# Nanobody mutations against small ribosomal subunit protein uS8

The target was eukaryotic small ribosomal subunit protein uS8.

Target sequence: MVRMNVLAAALRCICNAEKRCKRQVLIRPCSKVTIKFLMVMIKHGYIGEFEVVDDHRGGKIIVNLNGRLNKCGVISPRFDVPINDMEKWTSNLLPSRQFGYVVLTTSGGIMDHEEARRKHVGGKILGFFF

Starting nanobody, numbered sequentially along the chain: EVQLVESGGGQVETGGSLRLSCQASGSSIEDYDMAWFRQRPGKEREFVATIDDDYNEATYGSSVKGRFTISRDNAKSTVYLQMNSLKPEDTAVYYCYAVRPGRSSWGQGTQVTVSS

The two are predicted to dock like this:
Amino acid sequence: MVRMNVLAAALRCICNAEKRCKRQVLIRPCSKVTIKFLMVMIKHGYIGEFEVVDDHRGGKIIVNLNGRLNKCGVISPRFDVPINDMEKWTSNLLPSRQFGYVVLTTSGGIMDHEEARRKHVGGKILGFFF
Amino acid sequence: EVQLVESGGGQVETGGSLRLSCQASGSSIEDYDMAWFRQRPGKEREFVATIDDDYNEATYGSSVKGRFTISRDNAKSTVYLQMNSLKPEDTAVYYCYAVRPGRSSWGQGTQVTVSS
């Protein structure tokens, strides 16, 4: 595992659980970046709701799965993505222009590439899902 | 542990407006991402809106964008959902949700019914 792999491990667990047709997956530890990434996925309906359980350590996340997620993953390192480069990243990572999202950390928070475009902000890439 | 209580639900005619409130107790909401979800009859619970803890950035589900507005008043530990131009398909139980690392909480839900 690499230094930033809390999010990568979480997304890998989610991907694996979806492939096995599980209805829930447990993720640990709970991090702020992971929570915000999951909120973007919920916004677009790719996962169900999640809940955080206090275990007096790093916390745990229980994610409900709905079978709509095909793949998700982290991009490491978090390359800078200026507004002008957004199309290049979406073309390389997503199966088509109409499906999936690239997730960025920006000056306005963690958001998908469509929201970043609307707000005219660039950022650093975190990952993707489709 | 933060406890959430929704209010402001009720029956309203198509085209009407309602304002939901979510009162938090037991903790400040400054450090929480706050959200509204809803469960329509026979459907899964679905995302409605969220407001960020760090940036107060609001985002919305596509079916409510332009009609609903989420806001928060940290001094009153309250989150609001202003619902305008209501449609029968907005009929649901609306749930307030708070989350931060290590903690999350759901409210009990408040019923909104939009009649034709």

All structures and binding outcomes described here were computed, not measured.

## 1. Y97K

Y97, in the binder's CDR3, made a hydrogen bond to the backbone of target F50. With lysine there, predicted affinity fell sharply, and the starting design remained the reference. The variant could not be placed reliably on the target. A flexible, charged side chain was probably a poor substitute for the aromatic ring.

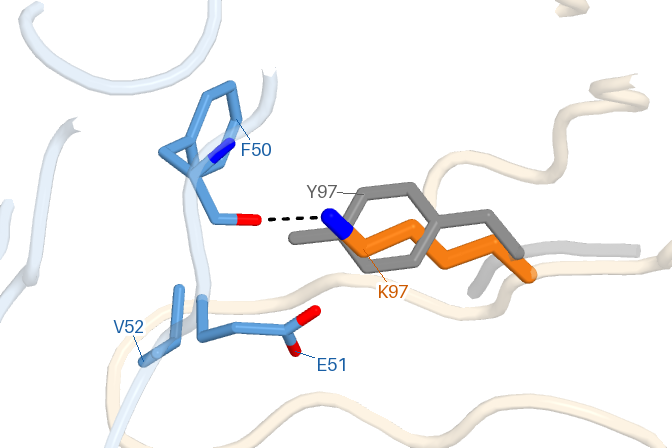
Y97K beside target F50, E51 and V52, with the old side chain gray, the new one orange and target residues blue. Each close-up shows one of several predicted models, with close polar atoms joined by dashes; the description keeps to bonds found in a majority of the models.

## 2. Y55H, Y97N and G102E

In the binder, Y55 of CDR2 lay against target G108 and G109, Y97 bonded to target F50, and G102 of CDR3 grazed target C30 and V52 through D54. The predicted effect was strongly negative. No dependable binding mode emerged; losing the ring at 97 again may have mattered, but the mutations could not be separated.

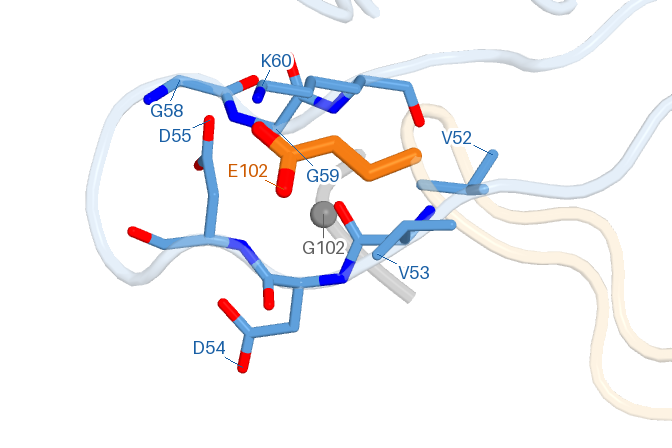
G102E superimposed on the reference pose, near target V52 through D55 and G58 through K60.

## 3. D54E

The binder's D54, in CDR2, formed a salt bridge with target K32. Predicted affinity rose, and this variant became the reference. Glutamate kept the bridge, while the backbone of binder A58 gained a hydrogen bond to target K119 and binder F47 lost contact with target I42. The extra methylene may have let the loop settle differently without giving up the charge pair.

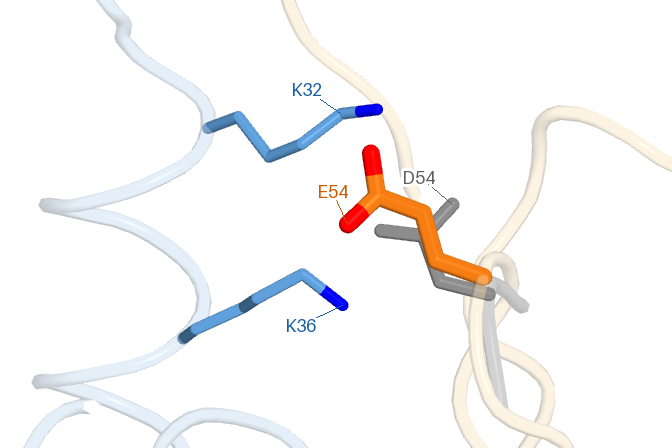
D54E with target K32 and K36.

## 4. Y55K, R100N and R103W

Binder Y55 rested along target S107 through G109. In CDR3, R100 only brushed target C30, I35 and V52, and R103 skimmed target V52 and D54. Together the mutations had a positive predicted effect, and all three entered the reference.

K55 touched target G108, N100 stayed marginal, and W103 leaned against target D54, although binder G102 lost its backbone hydrogen bond to that residue. Trading loosely engaged arginines for neutral residues, one with a broad packing surface, may have helped, but no single mutation could take the credit.

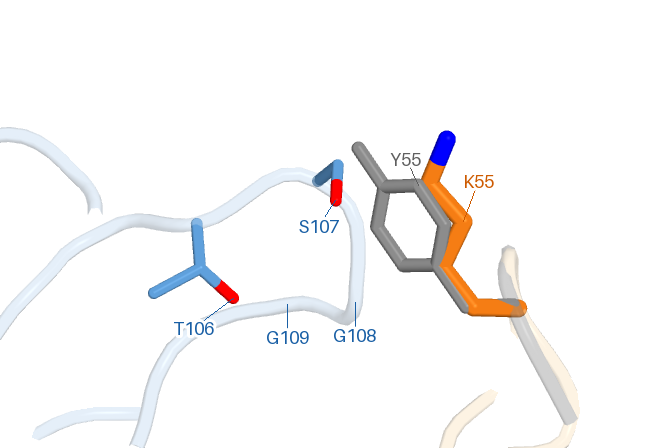
Y55K beside target T106 through G109.

## 5. D33G

D33, in the binder's CDR1, was salt-bridged to target K36. Predicted affinity fell relative to the reference. Glycine made no lasting contact. Binder E54 picked up target K36, and CDR3 gained contacts with target C30 and D54, but these apparently did not make up for the original charge pair.

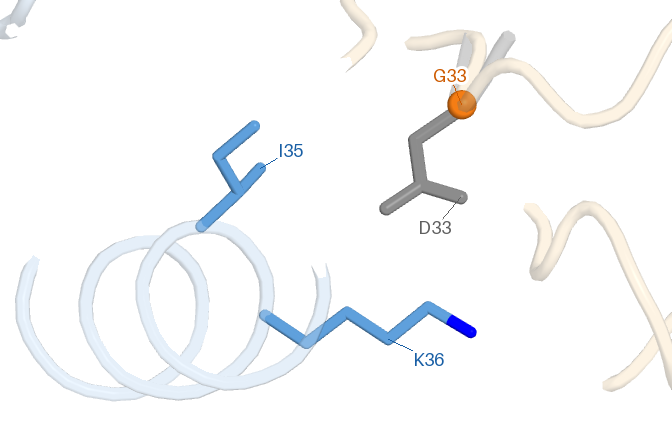
D33G with target I35 and K36.

## 6. A58Y, N100I and W103Y

Binder A58, in CDR2, bonded through its backbone to target K119, N100 lightly met target I35 and V52, and W103 lay against target D54. The combination brought a large fall in predicted affinity. Its placement was too uncertain to read contacts from. Crowding by tyrosine at 58 was one possibility, though either CDR3 mutation could have contributed.

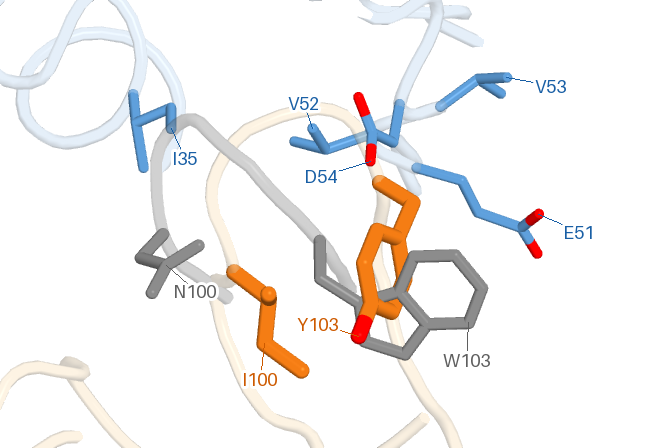
W103Y and N100I overlaid on the reference pose, with target I35 and E51 through D54.

## 7. E54Y

Binder E54 paired with target K32 in the reference. The predicted effect of tyrosine was negative. The ring only grazed target S107 through G109; binder T50 and Y97 also lost contact with target M39, as did binder K55 with target G108. Since both aspartate and glutamate had formed the salt bridge, the missing negative charge was the likely cause.

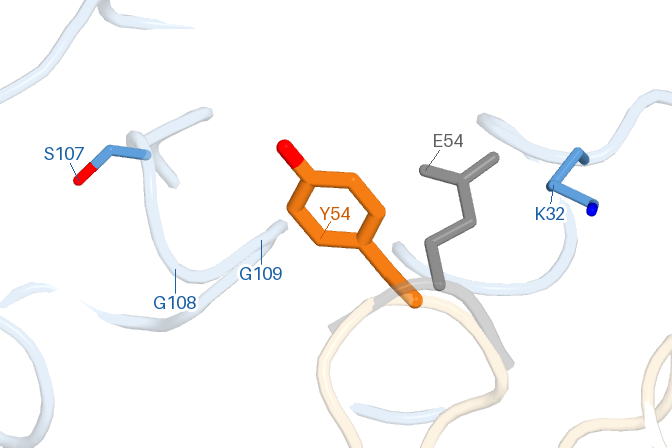
E54Y with target K32 and S107 through G109.

## 8. S104K

S104, in CDR3, sat against target E51 and V52 and hydrogen-bonded to the latter's backbone. Predicted affinity fell steeply with lysine. The modelled complex had no reliable arrangement. Despite the nearby acid, a long side chain probably did not fit where serine approached the target strand so closely.

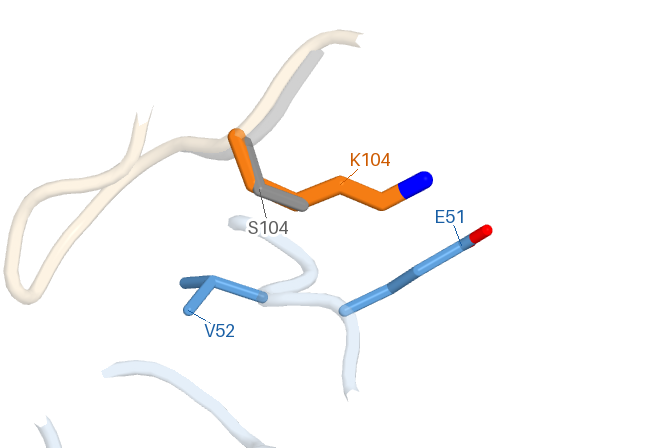
S104K placed on the reference pose beside target E51 and V52.

## 9. E54K, G102N and S104Y

Binder E54 bridged to target K32, G102 skimmed target V52 and D54, and S104 engaged target E51 and V52. Here the predicted effect was large and negative. No trustworthy pose was found. Repulsion between the new lysine and target K32, or bulk at 104, could each have been responsible, and the role of G102N was unresolved.

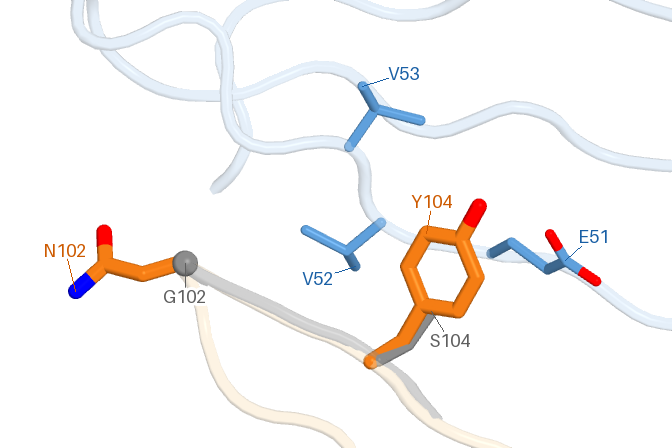
S104Y and G102N superimposed on the reference pose, with target E51, V52 and V53.

## 10. P101M

P101, in CDR3, nestled against K32 and I35 of a target helix. Methionine made predicted affinity fall markedly. It touched target S31 and K32 but no longer I35. Binder Y97 also left target M39, although binder S104 gained a backbone hydrogen bond with target V52. Proline's compact ring probably both fitted this spot and held the loop in shape.

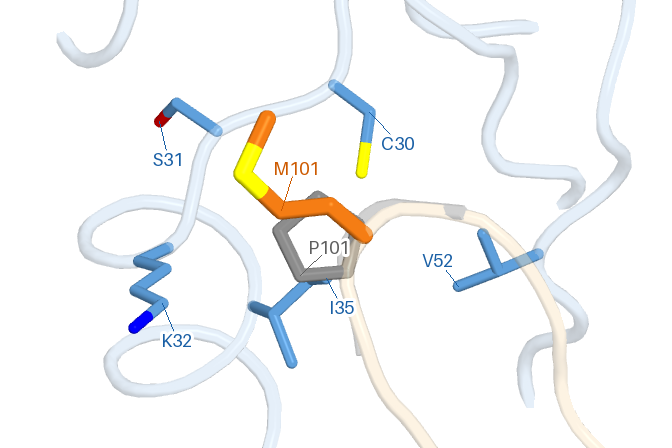
P101M among target C30, S31, K32, I35 and V52.

## 11. T50D

Binder T50, in CDR2, contacted target M39. The mutation had a strongly negative predicted effect. Aspartate still reached the methionine, while binder Y97 lost its contact there. Pressing a carboxylate against a nonpolar side chain likely cost hydration with no charge partner in return.

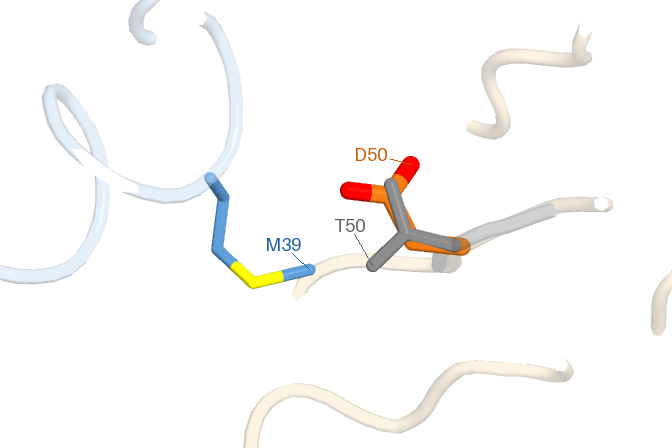
T50D next to target M39.

## 12. D53N, V99I and S104G

D53 of CDR2 bridged to both target K32 and K36, V99 of CDR3 fitted against target I35 and V52, and binder S104 bonded to the target strand. Predicted affinity fell far below that of the reference. The variant had no well-defined position on the target. Removing a charge, enlarging a packed side chain and deleting a hydroxyl were all plausible costs, and none was isolated.

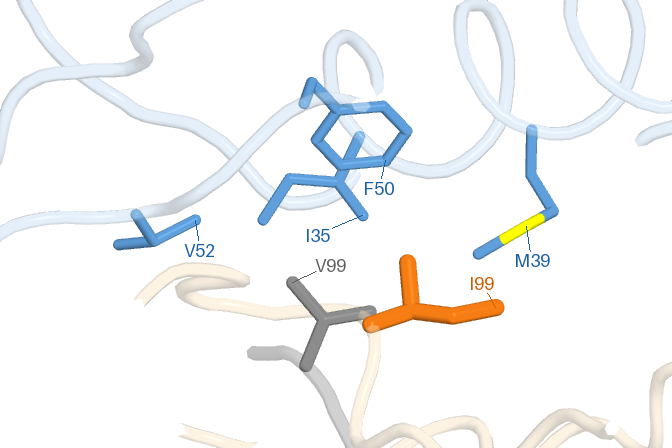
V99I overlaid on the reference pose, among target I35, M39, F50 and V52.

## 13. Y97F

In the reference, binder Y97 touched target M39 as well as bonding to the backbone of target F50. Predicted affinity was essentially unchanged, so tyrosine stayed. Phenylalanine lay against both residues without that bond, and binder S104 gained a backbone hydrogen bond with target V52. Set beside Y97K, this suggested that the ring mattered more than its hydroxyl.

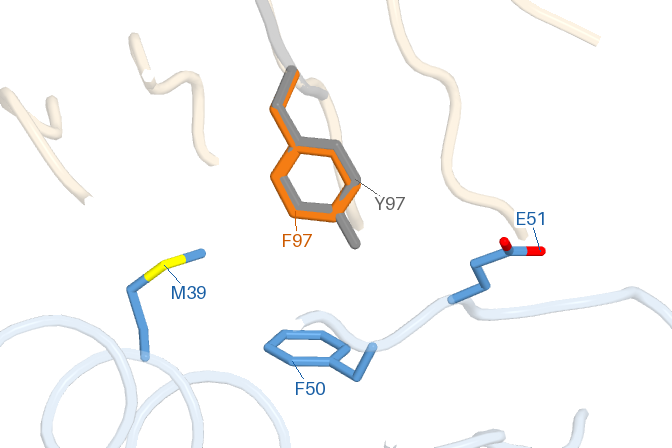
Y97F with target M39, F50 and E51.

## 14. K55D

Binder K55 rested on target G108. Reversing its charge caused a steep fall in predicted affinity. No pose was secure enough to show why. Aspartate may have been repelled by target E115 or by the acids already in CDR2. Tyrosine had been accommodated here, so a positive charge did not seem essential.

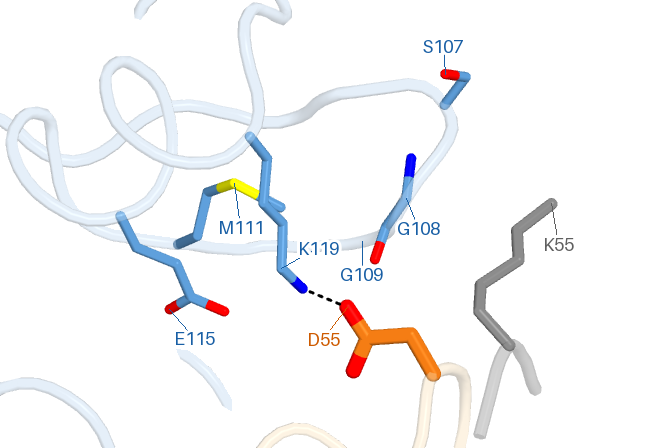
K55D near target S107 through G109, M111, E115 and K119.

## 15. E57L

E57, in CDR2, touched target G108 and formed a salt bridge with target K119. The predicted effect was positive, and leucine was carried into the reference. It packed against target G109, M111 and K119. Binder K55, T59 and P101 gained contacts with target G109, E115 and C30, respectively, while binder A58 lost its hydrogen bond. Nonpolar contact with methionine and the lysine's aliphatic stem was apparently worth more than the charge pair.

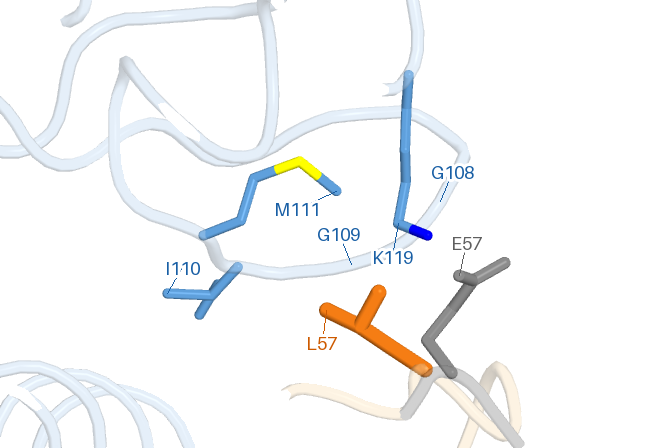
E57L with target G108 through M111 and K119.

## 16. T59G

Binder T59, in CDR2, lay against target E115. Without its side chain, predicted affinity fell greatly. Glycine only brushed target K43, binder F47 and T50 came away from target M39, and binder R45 lost its salt bridge to target E49. Such widespread losses suggested that threonine helped seat this whole face of the nanobody.

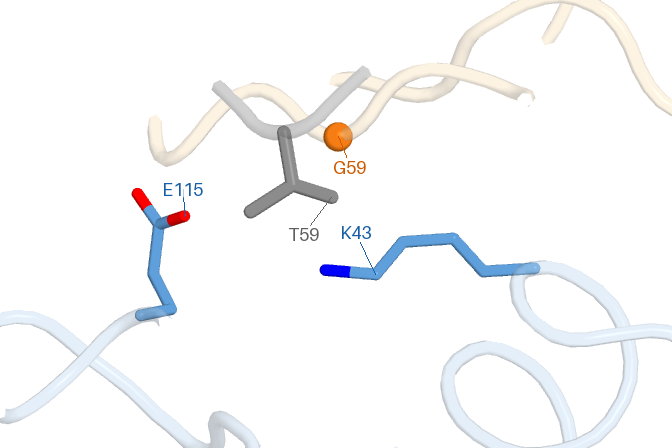
T59G with target K43 and E115.

## The final design

The best design carried D54E, Y55K, E57L, R100N and R103W. Its predicted affinity was far above that of the starting nanobody, and its interface was modelled with confidence.

Final sequence: EVQLVESGGGQVETGGSLRLSCQASGSSIEDYDMAWFRQRPGKEREFVATIDDEKNLATYGSSVKGRFTISRDNAKSTVYLQMNSLKPEDTAVYYCYAVNPGWSSWGQGTQVTVSS

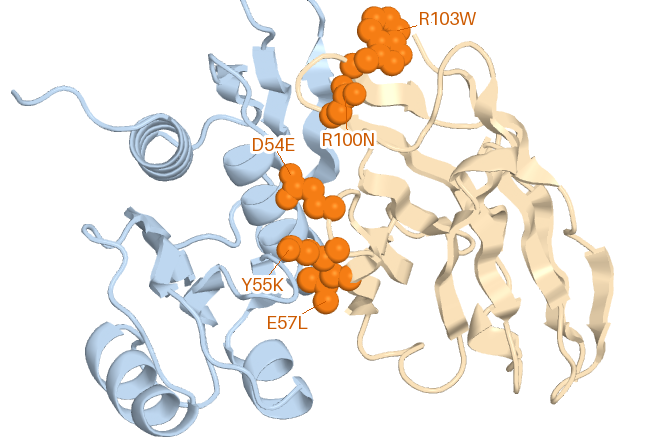
The final complex, with the target pale blue, the binder pale orange and side chains that differ from the start as orange spheres.

## What this target wants from a binder

The predictions favored acidic residues facing target K32 and K36, supplied by binder D33, D52, D53 and E54. Single mutations supported this at 33 and 54, with glutamate preferred at the latter.

Around target I35, M39, F50 and V52, they favored uncharged, closely fitting binder residues: an aromatic ring at 97, proline at 101, threonine at 50 and a small serine at 104. Binder V99 and W103, along with framework F37, R45, F47 and W106, also made contacts but were never tested individually. Toward target G108 through K119, the preference was for leucine at binder position 57 and threonine at 59, with lysine accommodated at 55.

The predictions argued against aspartate at binder position 50 or 55, lysine at 97 or 104, tyrosine at 54, methionine at 101, and glycine at 33 or 59.